The target was ribonuclease P protein subunit p14 from groupers (Epinephelini), with this sequence: MSCVEGKNEPAVYQRVVSKNASPYHYMKVCLVLEDESARLSAVELKQFIITGLNSLYGEVGAALNFDLLKYDEDTLTALLRVYSKGLVKLWSSLTLLGSYQNQACAFRVLQVSPYLLALTGNSRELQLD

The starting design was an 80-residue minibinder: SKREIIRIQIKEFVLPLLFIMKKYDENKEDIKIIEEYLKEEDLKTLKKVIKIFKRVFKNSNEEFIKKLIEKLEYNYKLLQ

This is the structural model for those sequences.
């Protein structure tokens, strides 16, 4: 489980506090698969997430836009952006995705924040402040 | 391993339900028990957590809440 860091709790707690007026929320997630050598391209990952949205909210009614801002194919770690009103839909859809190509999987939600700078993608460049 | 995935799924099912409970100022004792599970990952505590969620969300019409609780129970059985 290469994407497990064990220090997720403060970031998840932060999402509860920062609810006001932000147009976007950002989610840092990683996909964990039974086959630790399995990889997904950015296109495959986005398609998989869209499948979850459609499954839970229906094809016609599930017009939720999200952006894949960063993706590391080696760790299956992604940075997603969604309008704040769509956060629960995206989060629930990720969580209920339990199988990919007939193998068990889980999306781990590592961080949820209305602030992009709370997410440390290329850490040295983003930590300047 | 599949067993590790099942354990990861359980924690990920618990988090959004806990988030919703905190938003509505649910019972502080219930929240403490759920937070204890997130730290300890003990099956005895998980049984208590599932009972709490079933009680708190008993009248919910939200399909994803129903599905989360169902999957949580299923994974609990697999780890028994």
């Amino acid at each position: 489980m290469s994407c497990v860091e064990g220090k997720n709790e403060p970031a998840v707690y932060q999402r509860v506090v920062s609810k006001n007026a932000s147009p976007y929320h950002y989610m840092k997630v990683c996909l964990v698969l039974e086959d630790e050598s399995a990889r997904l391209s950015a296109v495959e990952l986005k398609q998989f997430i869209i499948t979850g949205l459609n499954s839970l909210y229906g094809e016609v009614g599930a017009a939720l836009n999200f952006d894949l801002l960063k993706y590391d194919e080696d760790t299956l770690t992604a940075l997603l952006r969604v309008y704040s009103k769509g956060l629960v839909k995206l989060w629930s859809s990720l969580t209920l995705l339990g199988s990919y190509q007939n193998q068990a999987c889980a999306f781990r939600v590592l961080q949820v924040s209305p602030y992009l700078l709370a997410l440390t993608g290329n850490s040295r460049e983003l930590q300047l402040d | 391993s599949k067993r590790e995935i099942i354990r990861i799924q359980i924690k990920e099912f618990v988090l959004p339900l806990l988030f919703i409970m905190k938003k509505y100022d649910e019972n502080k004792e219930d929240i403490k028990i759920i937070e204890e599970y997130l730290k300890e990952e003990d099956l005895k505590t998980l049984k208590k957590v599932i009972k709490i969620f079933k009680r708190v969300f008993k009248n919910s019409n939200e399909e994803f809440i129903k599905k989360l609780i169902e999957k949580l129970e299923y994974n609990y059985k697999l780890l028994q």

The site combined target helices (including Leu56, Val88, Trp91, Ser92, Thr95 and Leu96), strands (Val32, Leu33 and Cys105 to Val109) and loops (Glu34, Gly98 and Ala104). The binder's first helix ran from the strands across to the target's Trp91, while its fourth helix lay against the target's Leu56 and Leu96. All structures and binding effects were computed rather than measured, and may be mistaken.

The first variant, E4L, replaced a glutamate in the binder's first helix that rested against the target's Met1. Edited this way, the binder was predicted to bind about as strongly as the starting design. Leu4 made no steady target contact, suggesting that the touch on the target's chain end mattered little.

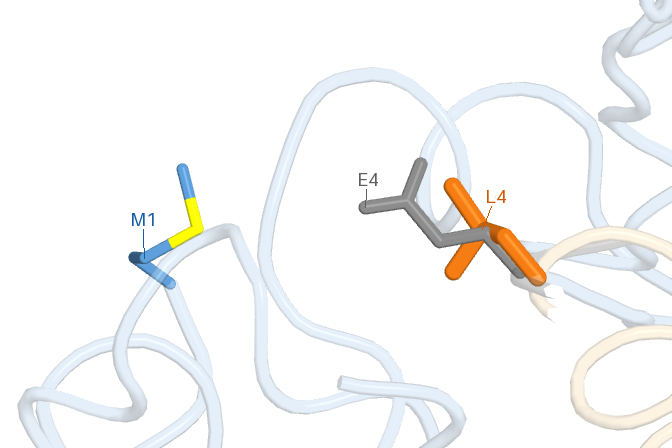
E4L beside the target's Met1, with the old side chain in gray, the new one in orange and target residues in blue. In every panel, a dashed line is a polar contact in that particular model; the text goes by what most predictions agree on, which may be fewer bonds.

E4D/L68A shortened the same glutamate and trimmed a fourth-helix leucine that packed against the target's Thr95 and Leu96. Computed binding was about as strong as in the starting design. Asp4 had no lasting contact, and Ala68 only grazed the target's Leu96. The binder's Phe64 traded the target's Leu56 and Val88 for Thr95 and Leu96, perhaps covering for the missing leucine.

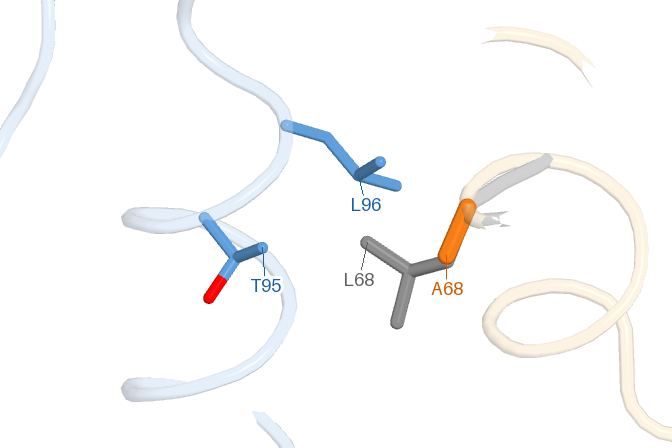
L68A beside the target's Thr95 and Leu96.

F64V removed the fourth-helix aromatic ring that lay on the target's Leu56, Val88 and Ser92. Predicted binding stayed level. Val64 merely brushed the target's Leu56, Tyr57 and Ser92, while the binder's Phe13 picked up the target's Leu96. The ring appeared dispensable, possibly because nearby nonpolar groups shared the surface.

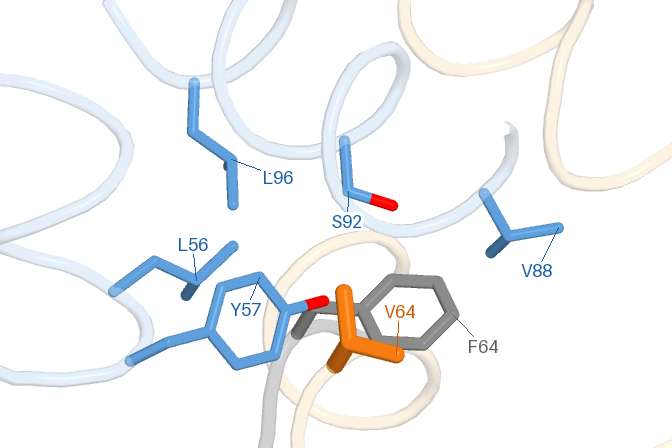
F64V among the target's Leu56, Tyr57, Val88, Ser92 and Leu96.

F13Y/K22R changed two first-helix residues: Phe13, which packed on the target's Thr95, and Lys22, which had no steady contact. With both swaps in place, the target was engaged about as well as before in the model. Tyr13 still met the target's Thr95 and Arg22 found no regular partner, so the added hydroxyl seemed to bring nothing new.

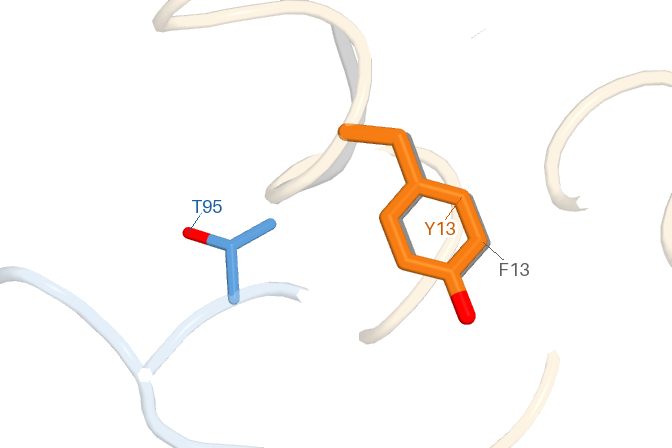
F13Y against the target's Thr95.

K22R was then tested alone, again replacing a lysine with no settled partner on the target. This variant was predicted to engage the target about as strongly as the starting design did. Arg22 likewise made no steady contact, as might be expected of a charge-preserving swap outside the interface.

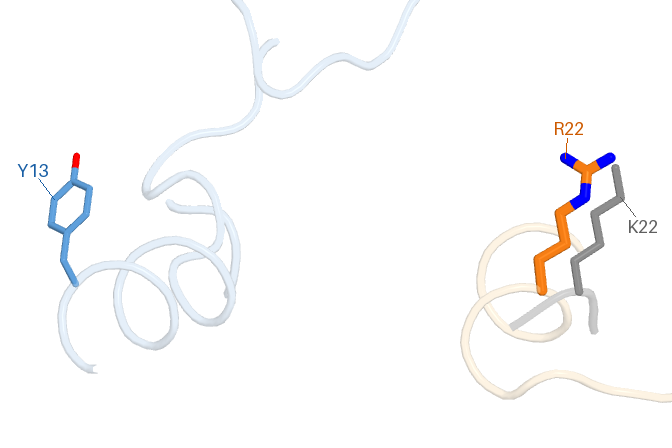
K22R with the target's Tyr13.

E4A/F13Y altered the binder residues that touched the target's Met1 and Thr95, respectively. Against the starting design, the pair likely tied on predicted binding. Ala4 lost the contact and Tyr13 kept it, consistent with their positions tolerating these changes. The starting sequence remained the best design so far.

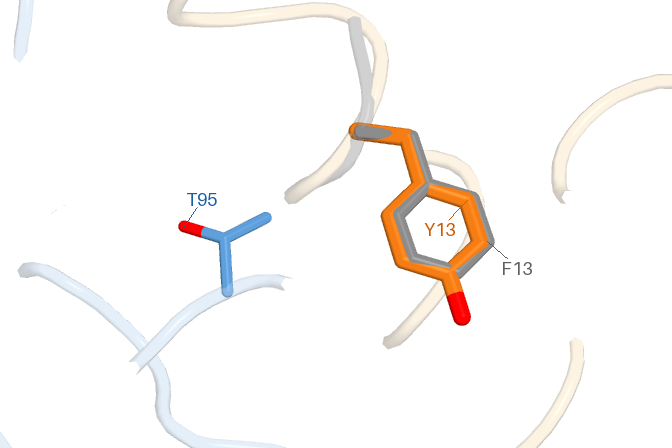
F13Y, from the E4A/F13Y variant, beside the target's Thr95.

Q9Y/K71R replaced Gln9, which hydrogen-bonded from the first helix to the backbone of the target's Gly98 and Cys105, and Lys71, which lay on the target's Leu96 from the fourth. So edited, the binder was predicted to bind far less strongly. Tyr9 packed on the target's Gly98 and Ala106 without those hydrogen bonds, and Arg71 scarcely reached Leu96. The binder's Ile5 also lost the target's Ala104 and Cys105, and new contacts from the binder's Phe19 and Ile20 to the target's Val88 did not compensate. A bulky ring in place of a backbone-binding amide was a plausible cause, though the two swaps were not separated.

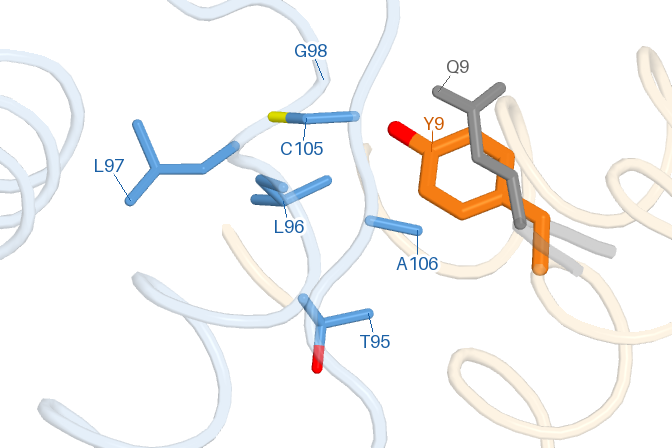
Q9Y among the target's Thr95 to Gly98, Cys105 and Ala106.

Q9R changed only the glutamine bonded to the backbone of the target's Gly98 and Cys105. Computed binding was weaker than in the starting design. Yet Arg9 kept hydrogen bonds to both residues and packed on Gly98, while the binder's Ile8 and Phe13 gained the target's Val32 and Leu96, respectively. The contacts did not explain the loss. The spot may suit a compact, neutral amide better than a long charged group, which is costly to strip of water.

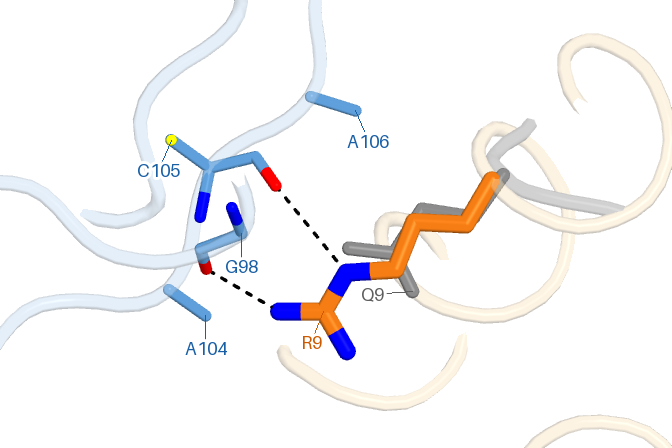
Q9R beside the target's Gly98, Ala104, Cys105 and Ala106.

K67L swapped a fourth-helix lysine that lay across the target's Leu56 and Leu96. Predicted binding held steady. Leu67 retained only the Leu96 contact. Lysine's hydrocarbon stem can already cover nonpolar surface, which may be why leucine added nothing.

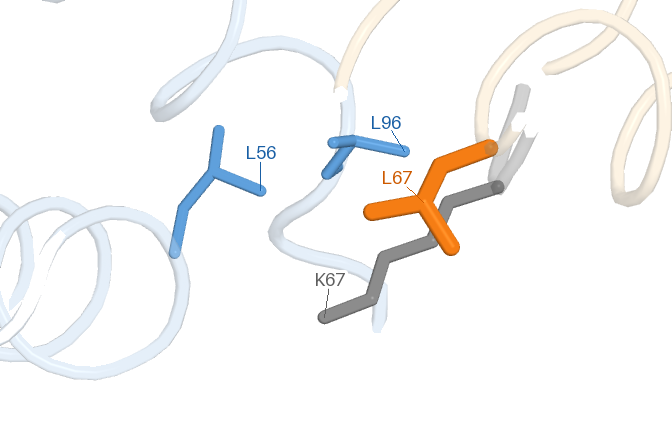
K67L beside the target's Leu56 and Leu96.

F13L put a branched aliphatic side chain in place of the ring resting on the target's Thr95. With it, the target was engaged better in the model, and this became the best design so far. Leu13 still packed on Thr95. The binder's Gln9, Pro16 and Phe19 gained the target's Ala106, Thr95 and Val88, respectively, while its fourth helix shed some contacts with the target's Ser92, Thr95 and Leu96. Leucine may have let the first helix settle more closely in this particular sequence.

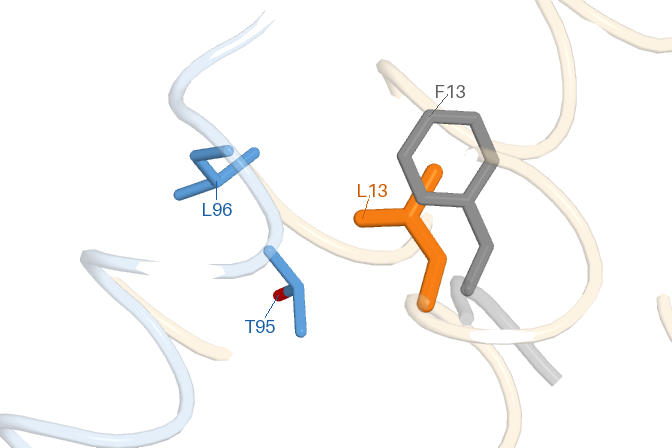
F13L beside the target's Thr95 and Leu96.

E12W/K71Y was made on the F13L design. There, the binder's Glu12 packed on the target's Arg108, hydrogen-bonded to the backbone of Val109 and formed a salt bridge with Arg124, while the binder's Lys71 lay on the target's Leu96. The variant was predicted to engage the target far less strongly than the best design so far did. No reliable bound arrangement emerged, so new contacts could not be assigned. Tryptophan cannot reproduce a carboxylate's interactions with backbone and arginine, making E12W a reasonable suspect, but K71Y may have contributed.

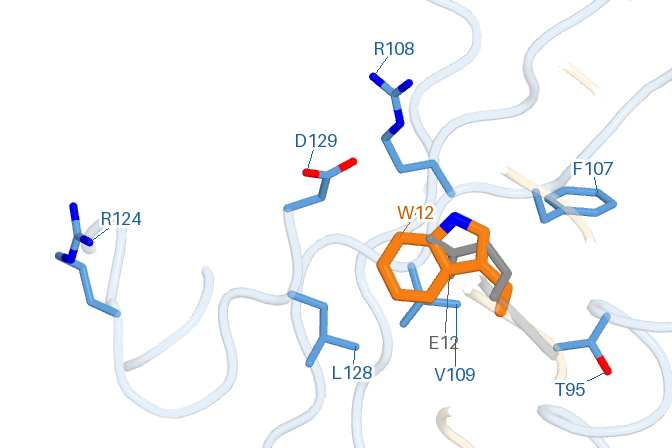
E12W with the target's Phe107, Arg108, Val109 and Arg124 among the residues drawn.

L15K/P16L changed adjacent first-helix residues: Leu15 touched the target's Trp91, and Pro16 touched Trp91 and Thr95. Against the F13L design, the pair likely won on predicted binding, and both swaps were carried forward. Lys15 hydrogen-bonded to the backbone of the target's Val109, and Leu16 packed on the target's Trp91 and Ser92. The binder's Ile8 gained the target's Val32, while its Phe19 and Leu68 lost the target's Val88 and Ser92, respectively. The added backbone bond could have helped, as could removing a proline, which interrupts helical hydrogen bonding. Neither swap was tested alone.

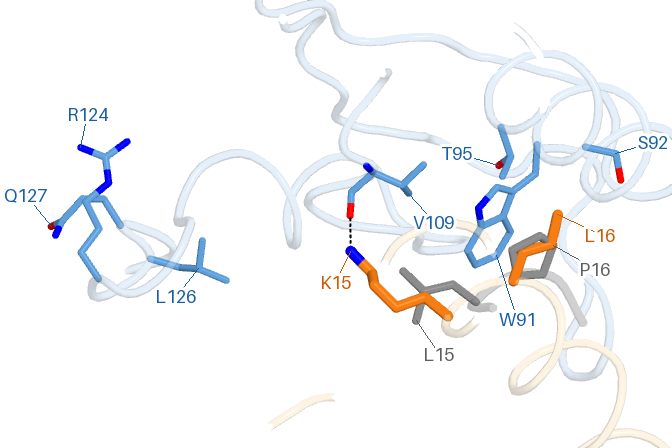
L15K and P16L with the target's Trp91, Ser92, Thr95 and Val109 among the residues drawn.

L13F/L16F, made on the F13L/L15K/P16L design, enlarged the leucine on the target's Thr95 and the one on Trp91 and Ser92. The edited binder was expected to bind about as strongly as the best design so far. Both rings kept their predecessors' partners. The binder's Phe64 and Lys67 regained the target's Ser92 and Leu96, respectively, but a few other contacts lapsed, including that of the binder's Gln9 with the target's Ala106. Leucine's earlier advantage at position 13 thus seemed to depend on its neighbors.

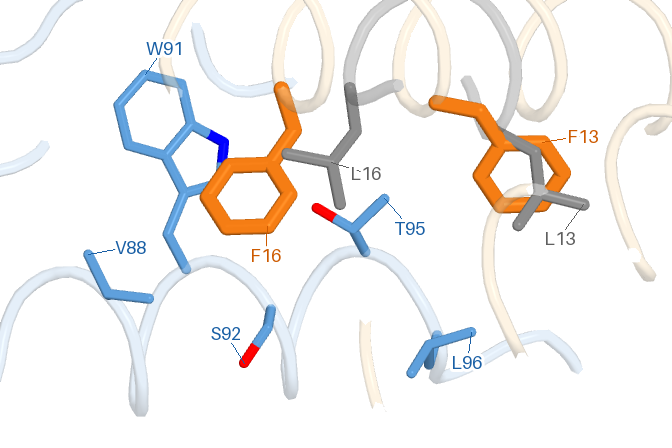
L13F and L16F beside the target's Val88, Trp91, Ser92, Thr95 and Leu96.

S1A/L13A changed the binder's terminal serine, which grazed the target's Glu34, and the leucine on the target's Thr95. Computed binding was about equal to that of the best design so far. Ala1 made no steady contact and Ala13 hardly reached Thr95. Fourth-helix packing on the target's Ser92 and Leu96 returned, perhaps offsetting the loss. Bulk at position 13 appeared unnecessary in this background.

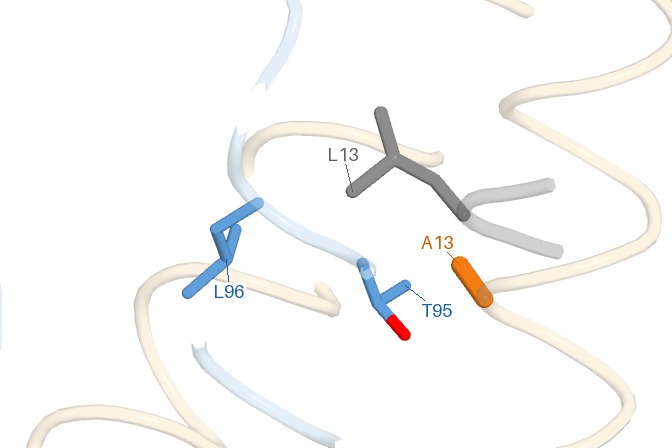
L13A beside the target's Thr95 and Leu96.

K67I replaced a lysine that by then packed only on the target's Leu56. Predicted binding was essentially unchanged. Ile67 reached both Leu56 and Leu96 of the target, while the binder's Gln9 lost the target's Ala106. Extra nonpolar coverage here seemed to bring little.

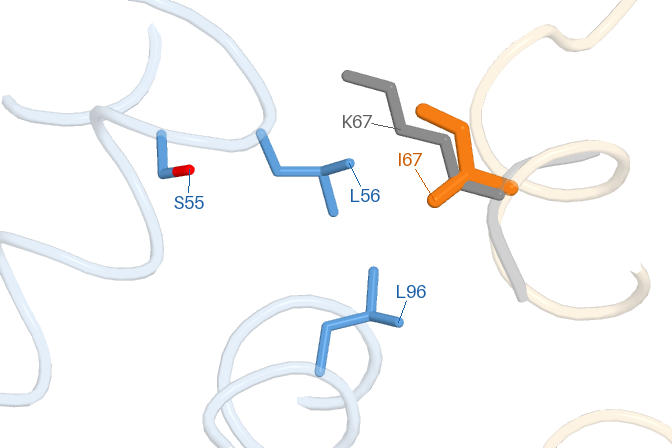
K67I beside the target's Ser55, Leu56 and Leu96.

K67A cut the same lysine, resting on the target's Leu56, down to a methyl group. With this swap, the target was engaged about as well in the model as by the best design so far. Ala67 only skimmed the target's Leu56 and Leu96, and the binder's Gln9 again lost the target's Ala106. With lysine, leucine, isoleucine and alanine all tolerated, position 67 probably carried little of the interface.

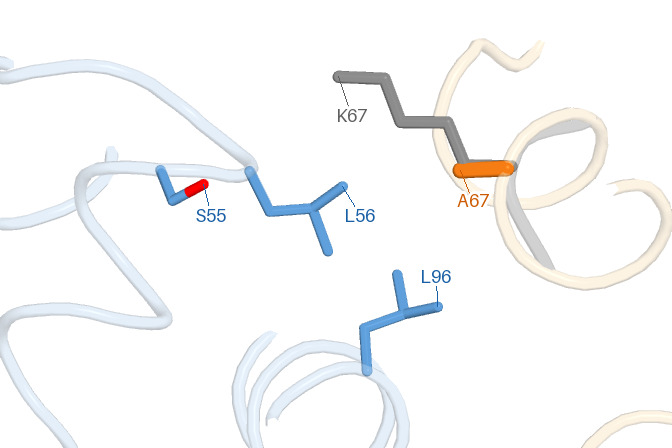
K67A beside the target's Ser55, Leu56 and Leu96.

L16Q/L68E made two binder leucines polar, one packed on the target's Trp91 and Ser92 and the other on Leu96. The variant was predicted to engage the target about as strongly as the best design so far did. Gln16 and Glu68 kept the same partners, presumably through their hydrocarbon stems, amid small gains and losses elsewhere. Position 16 therefore did not seem to require a hydrophobic residue, which fitted the earlier gain having come from Lys15, from losing the proline, or from both.

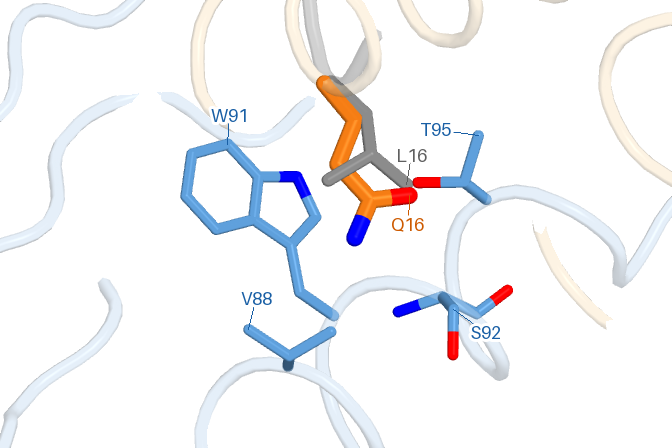
L16Q beside the target's Val88, Trp91, Ser92 and Thr95, with the old binder laid onto the new pose.

The best design overall was F13L/L15K/P16L, which had a confidently modelled interface and was predicted to bind far better than the starting design: SKREIIRIQIKELVKLLLFIMKKYDENKEDIKIIEEYLKEEDLKTLKKVIKIFKRVFKNSNEEFIKKLIEKLEYNYKLLQ

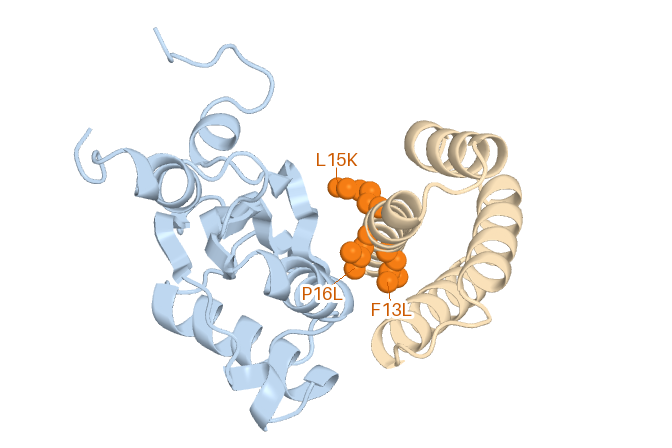
The final complex, with the target in pale blue, the binder in pale orange and side chains that differ from the start as orange spheres.

The predictions favored a first helix that gripped exposed target backbone with polar side chains: Gln9 to the target's Gly98 and Cys105, and Glu12 and Lys15 to the target's Val109, with Glu12 also lying against the target's Arg108. Gln9 had the most direct support, since the other two were changed only in paired swaps. Nonpolar packing flanked these bonds, with the binder's Ile5 and Ile8 on the target strands around Val32 and Ala106, and its Phe19 and Ile20 on the target's Leu87, Val88 and Trp91, although those four binder positions were never varied.

Over the target's Trp91 and Thr95, the predictions favored leucine at binder position 13 and a residue other than proline at 16, together with Lys15, and several side chains served about equally well once that set was in place. Binder positions 4, 22, 64, 67 and 68 tolerated every swap tried. The changes to avoid were arginine at position 9 and, on the evidence of paired swaps, aromatic rings at 9 or 12. Both large predicted losses also involved replacing the binder's Lys71, so keeping that lysine on the target's Leu96 was the cautious choice.